# Reading a nanobody interface on a DUF4180 protein

The surface covered by this nanobody combined a greasy helix, the exposed edge of a β-strand and a nearby tyrosine, with charged residues around the rim. It belonged to a DUF4180 domain-containing protein from Actinomycetes. All structures and binding outcomes here were computed, not measured.

Target sequence: MTPPVRAAYGSPIFRRAWEKVLRAMPEKLVDLHGIRAVALDPYGERIRGERDAVDLVGVALGYDADMLVIPAGRFHDDFFRLSTRVAGDVVLKFQMYRIRVAVVGDISRHVARSSALRDFVAETNRGDGFWFVATEEELDARLAARTASGPATVP

Starting nanobody: QVQLVESGGGLVQAGGSLRLSCAASGRTDRIFVMGWFRQAPGKEREFVAAIVWIPGTTYYADSVKGRFTISRDNAKNTVYLQMNSLKPEDTAVYYCAALLELRGLSSDYDGNSYWGQGTQVTVSS

Here is the predicted structure of the unmutated complex.
């Protein structure tokens, strides 16, 4: 008979204890297959260029994290228009600081309008540093596959 | 597998101050957030204050803003709650809580949270 576990664990009050705090937080610290990652809130400031990438590098470094998980909706549309050079500048900045990035969400409306973007996404997805995935499940599968074949290659 | 031990509770006159401490042991390298909750008789447990372990960002319930301060001692894996200008309404059992980094992108707070046994704070008029 172990009543403390049931009383502390099963109460609706205990299950919701952190909900308000976490909802107010712009970032959450997560472990993704041994990778210390910061998951960004979908409703934060838009990422418009290199300065915003530097700010996010600072967030990752502040958490002592190796990876950011960024909802696709956090990016300003200019990121997905390659003629603006925003995507290249942003990706380069994260690479310089060795912060891995996974952009999670449906970007099909952008890809449908630009074969250059489609090719850019395909190319970056072949590497280890910056990924576009449609869903969290796809990200999990991609990281799990890398764990099964060994540690990620450092650039 | 974090153990939390609260101390510093007691009886204090309205307008007075008290400082709660919560020492963490075990897998403290995985701590994401630490905080304080309280439960008065006949009421639901409510959030009081939290501190994100790194970078140290703090959050407060509206009812305690300006009166309570959460802080931490990195070397001792300890959080503190400084409670000033105490009111009879602050009377409650205060629980220390720790949230470890989430596993995956899940929001299963119950599976990643740990609680102390609580310490009584009584504020007399």

Numbering runs sequentially along each chain, without an antibody scheme. At the start, the binder's framework and CDRs covered target W18, V21, L22 and M25, while CDR2 lay against target Y63 and CDR3 paired with the strand at target L29 to D31. Every substitution was in the binder, and each mutant was built on and compared with the best design so far, the incumbent.

## 1. V52K + L102E

With V52K + L102E, the binder was predicted to bind less readily, and the starting design stayed. In CDR2, K52 kept valine's contacts with target M25 and Y63 and added a hydrogen bond to Y63. In CDR3, E102 lost leucine's packing on target K28 and V30 and its backbone hydrogen bond to L29. Weaker strand pairing may have outweighed the new bond, though neither substitution was tested alone.

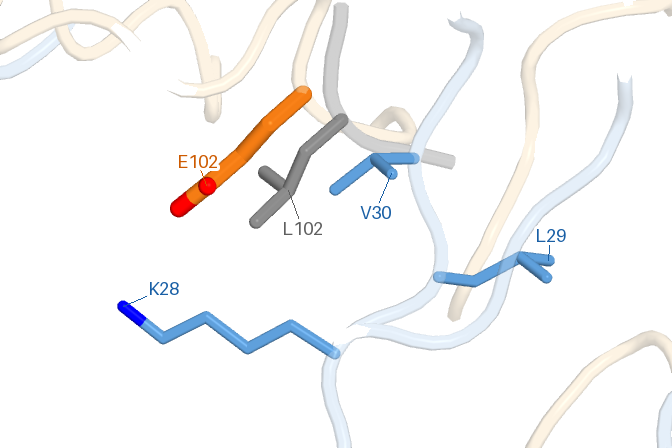
L102E beside target K28, L29 and V30, with the old side chain gray, the new one orange and target residues blue. In every panel, a dashed line is a polar contact in that particular model; the text follows the consensus of the predictions, so the two can differ.

## 2. E101D

E101D left predicted binding much weaker and was dropped. In CDR3, E101 had packed on target L29 and D31 and made a salt bridge to R36, despite sitting near the like charge of D31. The mutant gave no reliable pose. Perhaps the shorter aspartate kept the repulsion while reaching the arginine poorly.

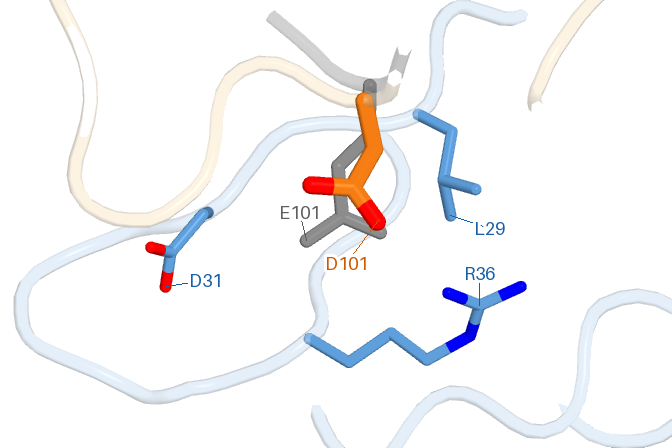
E101D overlaid on the earlier pose, with target L29, D31 and R36.

## 3. E101M + Y109P

The predicted effect of E101M + Y109P was strongly favorable, making this the incumbent. M101 gave up the salt bridge but packed along target L29, V30, D31 and R36, with no charge to repel D31. Further along CDR3, P109 kept tyrosine's contact with target L22 and lost E19. Framework R45 also gained a hydrogen bond to the backbone of target R15. Relieving the repulsion was a plausible benefit, but proline could have contributed by stiffening the loop.

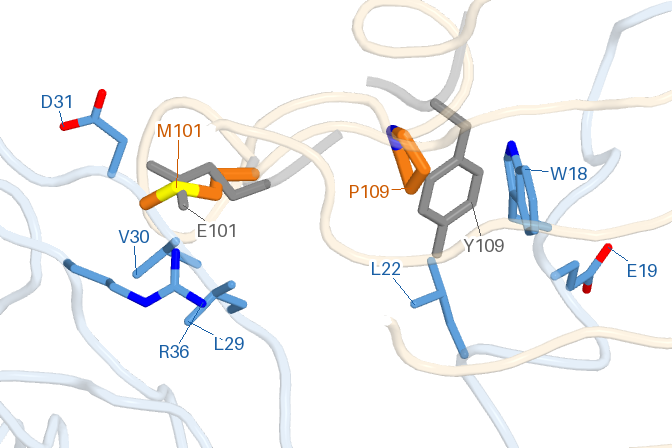
E101M and Y109P with target W18, E19, L22, L29, V30, D31 and R36.

## 4. I54N

Carrying I54N, the binder was expected to bind more readily, so the substitution was kept. Both side chains at this CDR2 position packed on target Y63. Elsewhere, the backbone of binder D29 gained a hydrogen bond to target R36, while binder A50 and V52 lost contact with target V21 and M25, respectively. Shedding isoleucine's greasy bulk may have helped the loops settle near the arginine.

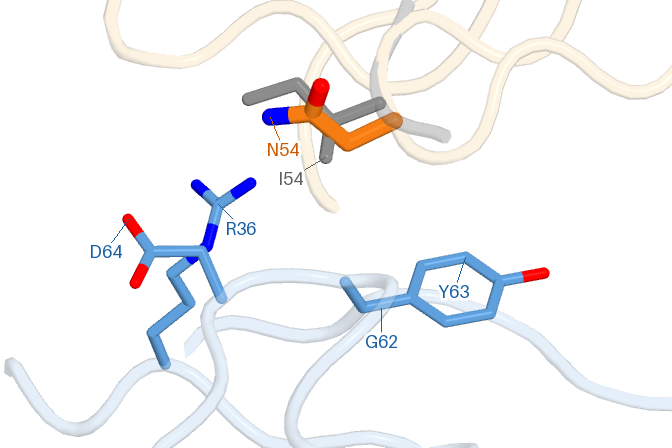
I54N among target R36, G62, Y63 and D64.

## 5. F32I + L105S + P109Y

F32I + L105S + P109Y left modelled binding far weaker and was discarded. In CDR1, F32 had spanned target L22, M25, K28, L29 and Y63, whereas I32 reached only L29. In CDR3, L105 had packed on target V30, L32, V69 and E136, but serine merely grazed E136. Y109 still touched target L22. The pose shifted, plausibly because two hydrophobic anchors had shrunk at once.

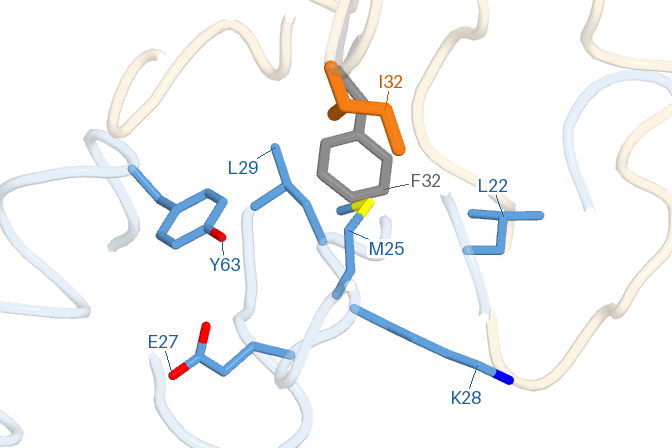
F32I with target L22, M25, E27, K28, L29 and Y63.

## 6. V33I + P109Y + D110E

The computed effect of V33I + P109Y + D110E was detrimental, and the incumbent stood. In CDR1, I33 kept target W18 but lost M25, and Y109 touched target L22 as proline had. In CDR3, E110 kept target R15 and reached G10, but lost aspartate's hydrogen bond to the R16 backbone. The longer acid may have spoiled that geometry, although blame could not be assigned to one substitution.

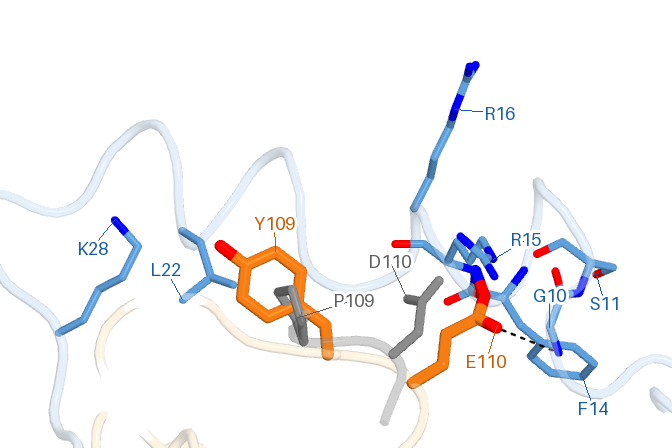
D110E and P109Y with target G10, S11, F14, R15, R16, L22 and K28.

## 7. Y59L + L105Q

With Y59L + L105Q, the binder was predicted to bind less readily, and neither was retained. In CDR2, L59 preserved tyrosine's packing on target A24 and M25. Q105 kept only target E136, abandoning V30, L32 and V69. That made glutamine the likelier culprit, since a polar amide is a poor partner for an aliphatic patch.

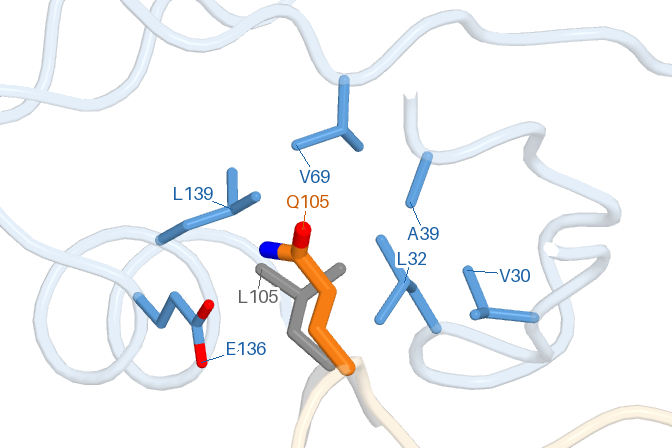
L105Q near target V30, L32, A39, V69, E136 and L139.

## 8. L102R

L102R left expected binding much weaker and was rejected. Arginine touched target V30 instead of K28 and kept the backbone hydrogen bond to D31, but lost the one to L29. Repulsion from target K28 was conceivable. However, glutamate had lost the same bond, which pointed more toward a need for leucine's fit than for a particular charge.

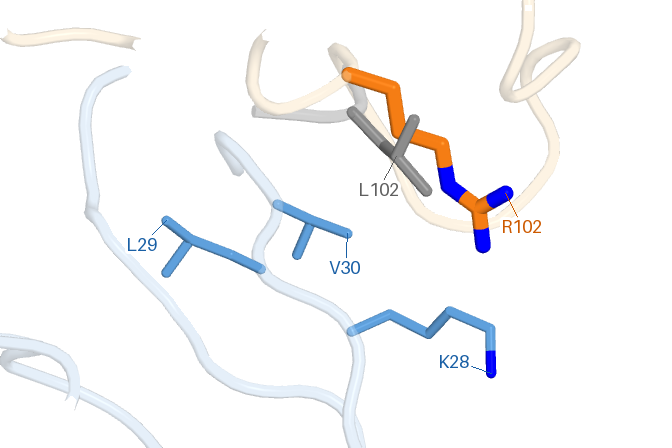
L102R beside target K28, L29 and V30.

## 9. Y59A + M101Y + L105F

The modelled effect of Y59A + M101Y + L105F was strongly detrimental, so the incumbent remained. A59 lost target A24 and M25 and only brushed V21. Y101 kept methionine's contacts and added a hydrogen bond to the backbone of target Y63, while F105 traded target V30 for L139. Binder R30 ended up near the like charge of target R36. Lost helix packing or crowding by the new rings could each have been responsible.

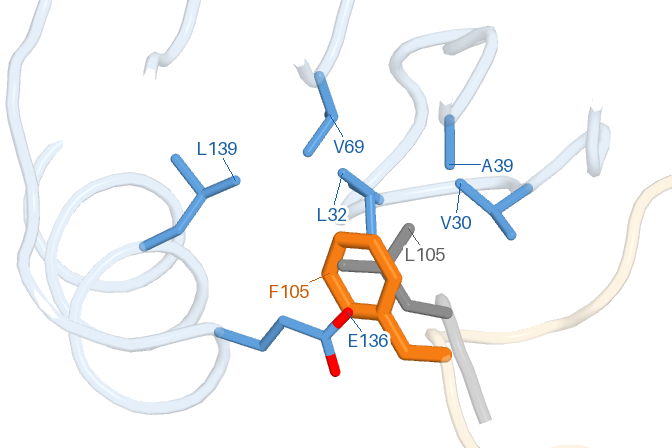
L105F with target V30, L32, A39, V69, E136 and L139.

## 10. S113R

Bearing S113R, the binder was predicted to bind far less readily, and the mutant was set aside. Serine, late in CDR3, had hydrogen-bonded to target W18. With arginine there was no dependable pose to inspect, but a long, charged side chain may not have fitted beside this closely surrounded tryptophan.

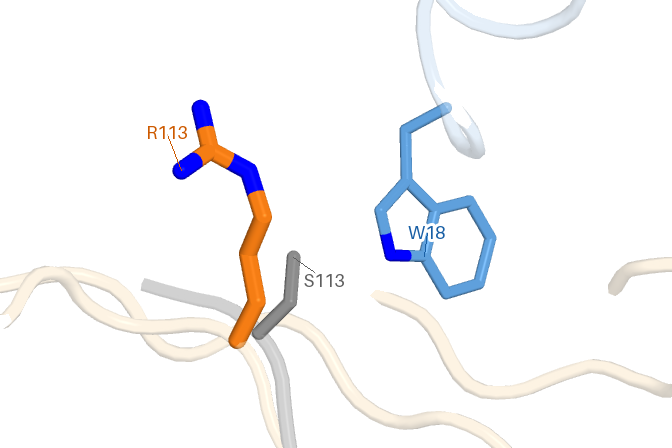
S113R overlaid on the earlier pose, next to target W18.

## 11. M101L

M101L left computed binding weaker, so methionine stayed. Leucine packed on the same target residues, L29, V30, D31 and R36, and the contacts did not explain the decline. Methionine's flexible, unbranched chain may simply have fitted better. Being hydrophobic was apparently not the whole requirement.

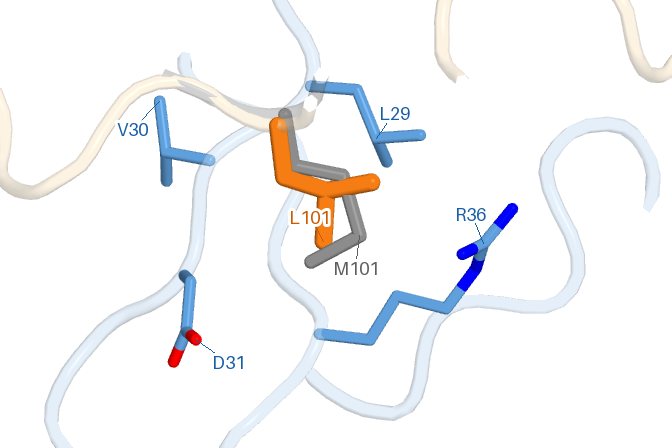
M101L against target L29, V30, D31 and R36.

## 12. D29S + P55V + G111D

The predicted effect of D29S + P55V + G111D was favorable, and all three entered the incumbent. In CDR1, S29 preserved the backbone hydrogen bond to target R36. In CDR2, V55 added target G62 to proline's contact with Y63, and neighboring N54 gained a hydrogen bond to target R36. Position 111 in CDR3 made no consistent contact before or after. A better-seated CDR2 was a reasonable explanation, but the credit could not be divided.

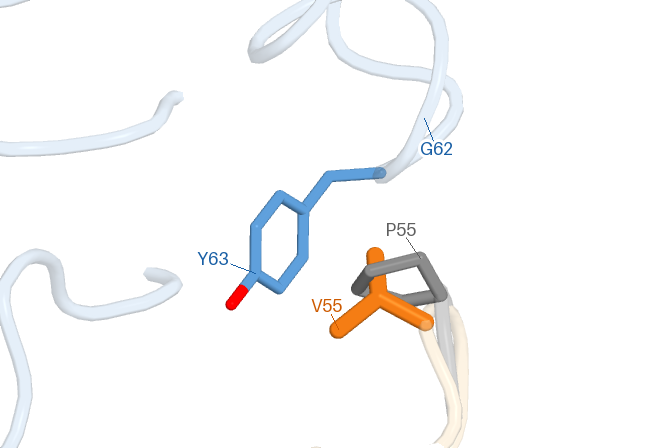
P55V beside target G62 and Y63.

## 13. L99I + L102M + S113P

With L99I + L102M + S113P, the binder was expected to bind less readily, and the incumbent held. I99 kept target W18 but lost L22. M102 lost target K28 and the backbone bond to L29, as the other replacements there had. P113 packed on target Y9 and W18 but gave up serine's hydrogen bond. The pose shifted, suggesting that CDR3 depended on precise side-chain shapes.

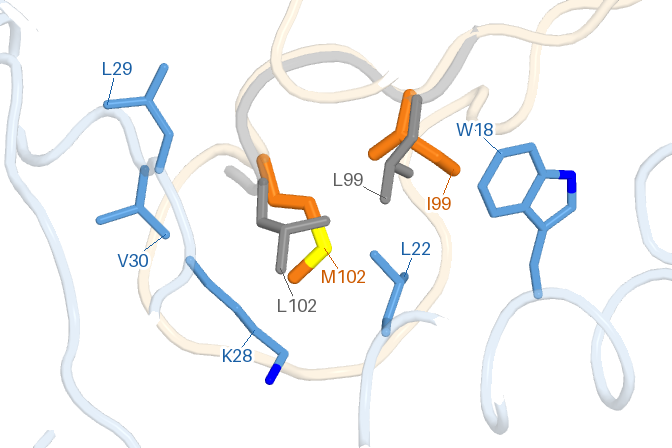
L102M and L99I with target W18, L22, K28, L29 and V30.

## 14. V33I + Y59G

V33I + Y59G left predicted binding far weaker and went no further. I33 touched target W18, V21 and L22 in place of valine's W18 and M25, while G59 scarcely reached target A24 and M25. The binder adopted a different pose. Stripping the side chain from position 59 may have removed a brace on the helix, although isoleucine could also have displaced the binder.

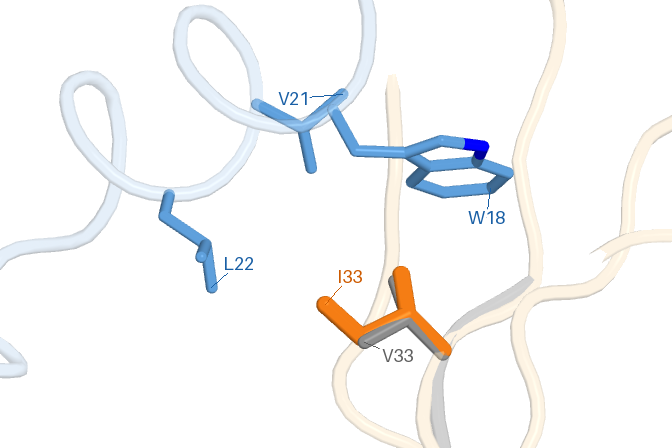
V33I with target W18, V21 and L22, the old binder overlaid on the new pose.

## 15. N54A + S106G

The computed effect of N54A + S106G was roughly neutral, and the incumbent was kept. A54 still packed on target Y63 but lost the hydrogen bond to R36. In CDR3, G106 lost serine's hydrogen bond to target E136. Unless the effects cancelled, these bonds contributed little, as often happens where water competes for polar groups.

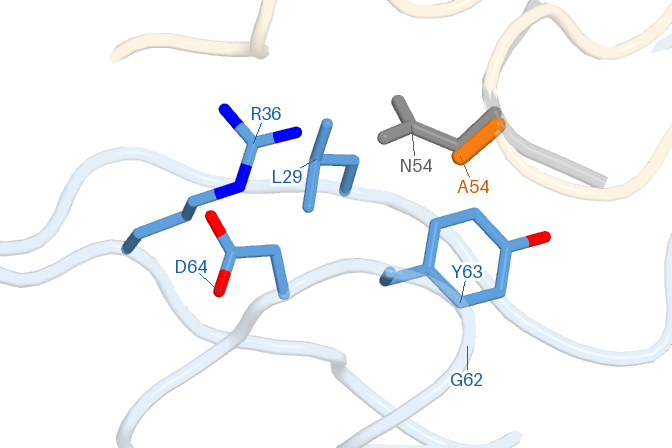
N54A with target L29, R36, G62, Y63 and D64.

## 16. S29A + G35F + A50P

Given S29A + G35F + A50P, the binder was predicted to bind much less readily, and none was adopted. A29 lost the backbone bond to target R36. Binder G35 in CDR1 and A50 in CDR2 had both lightly touched target W18; F35 now packed on it, while P50 made no lasting contact. The pose shifted. The ring may have wedged the surfaces apart, or proline may have distorted its strand.

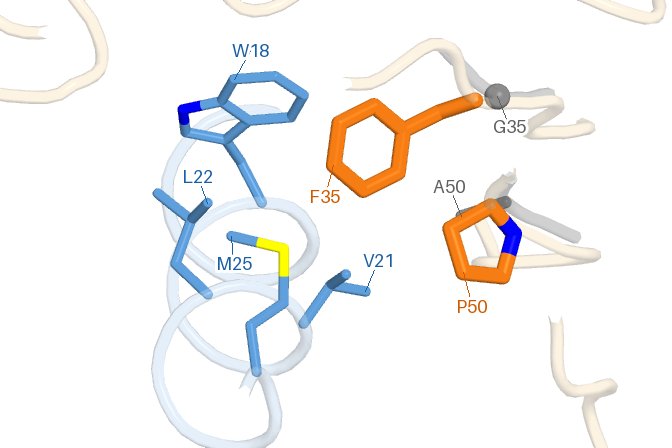
G35F and A50P near target W18, V21, L22 and M25.

## What this target wants from a binder

The best design was mutant 12, carrying D29S + I54N + P55V + E101M + Y109P + G111D. It had a confidently modelled interface and far better predicted binding than the start.

Final nanobody: QVQLVESGGGLVQAGGSLRLSCAASGRTSRIFVMGWFRQAPGKEREFVAAIVWNVGTTYYADSVKGRFTISRDNAKNTVYLQMNSLKPEDTAVYYCAALLMLRGLSSDPDDNSYWGQGTQVTVSS

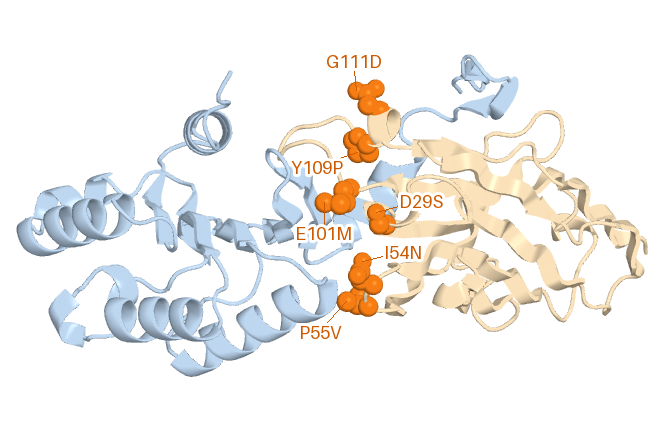
The final complex, with the target pale blue, the binder pale orange and side chains differing from the start as orange spheres.

The predictions favored hydrophobic cover for the target helix from binder F32, V33, L99 and a substantial side chain at 59, supported by framework F37, F47 and W115. Near target W18, they favored a small serine at 113 and, less certainly, leaving G35 and A50 alone.

Along the target strand, they favored methionine at 101, leucine at 102 with its backbone pairing intact, and leucine at 105 against target V30, L32 and V69. Around target Y63, asparagine or apparently alanine suited position 54. V55 and P109 belonged to the best design, though neither was tested alone.

The clearest things to avoid were aspartate at 101 and arginine at 102 or 113. Mutants with polar residues at 105 or tiny ones at 59 also fared poorly, always alongside other substitutions. Overall, the predictions favored well-fitted packing and backbone pairing over extra side-chain hydrogen bonds.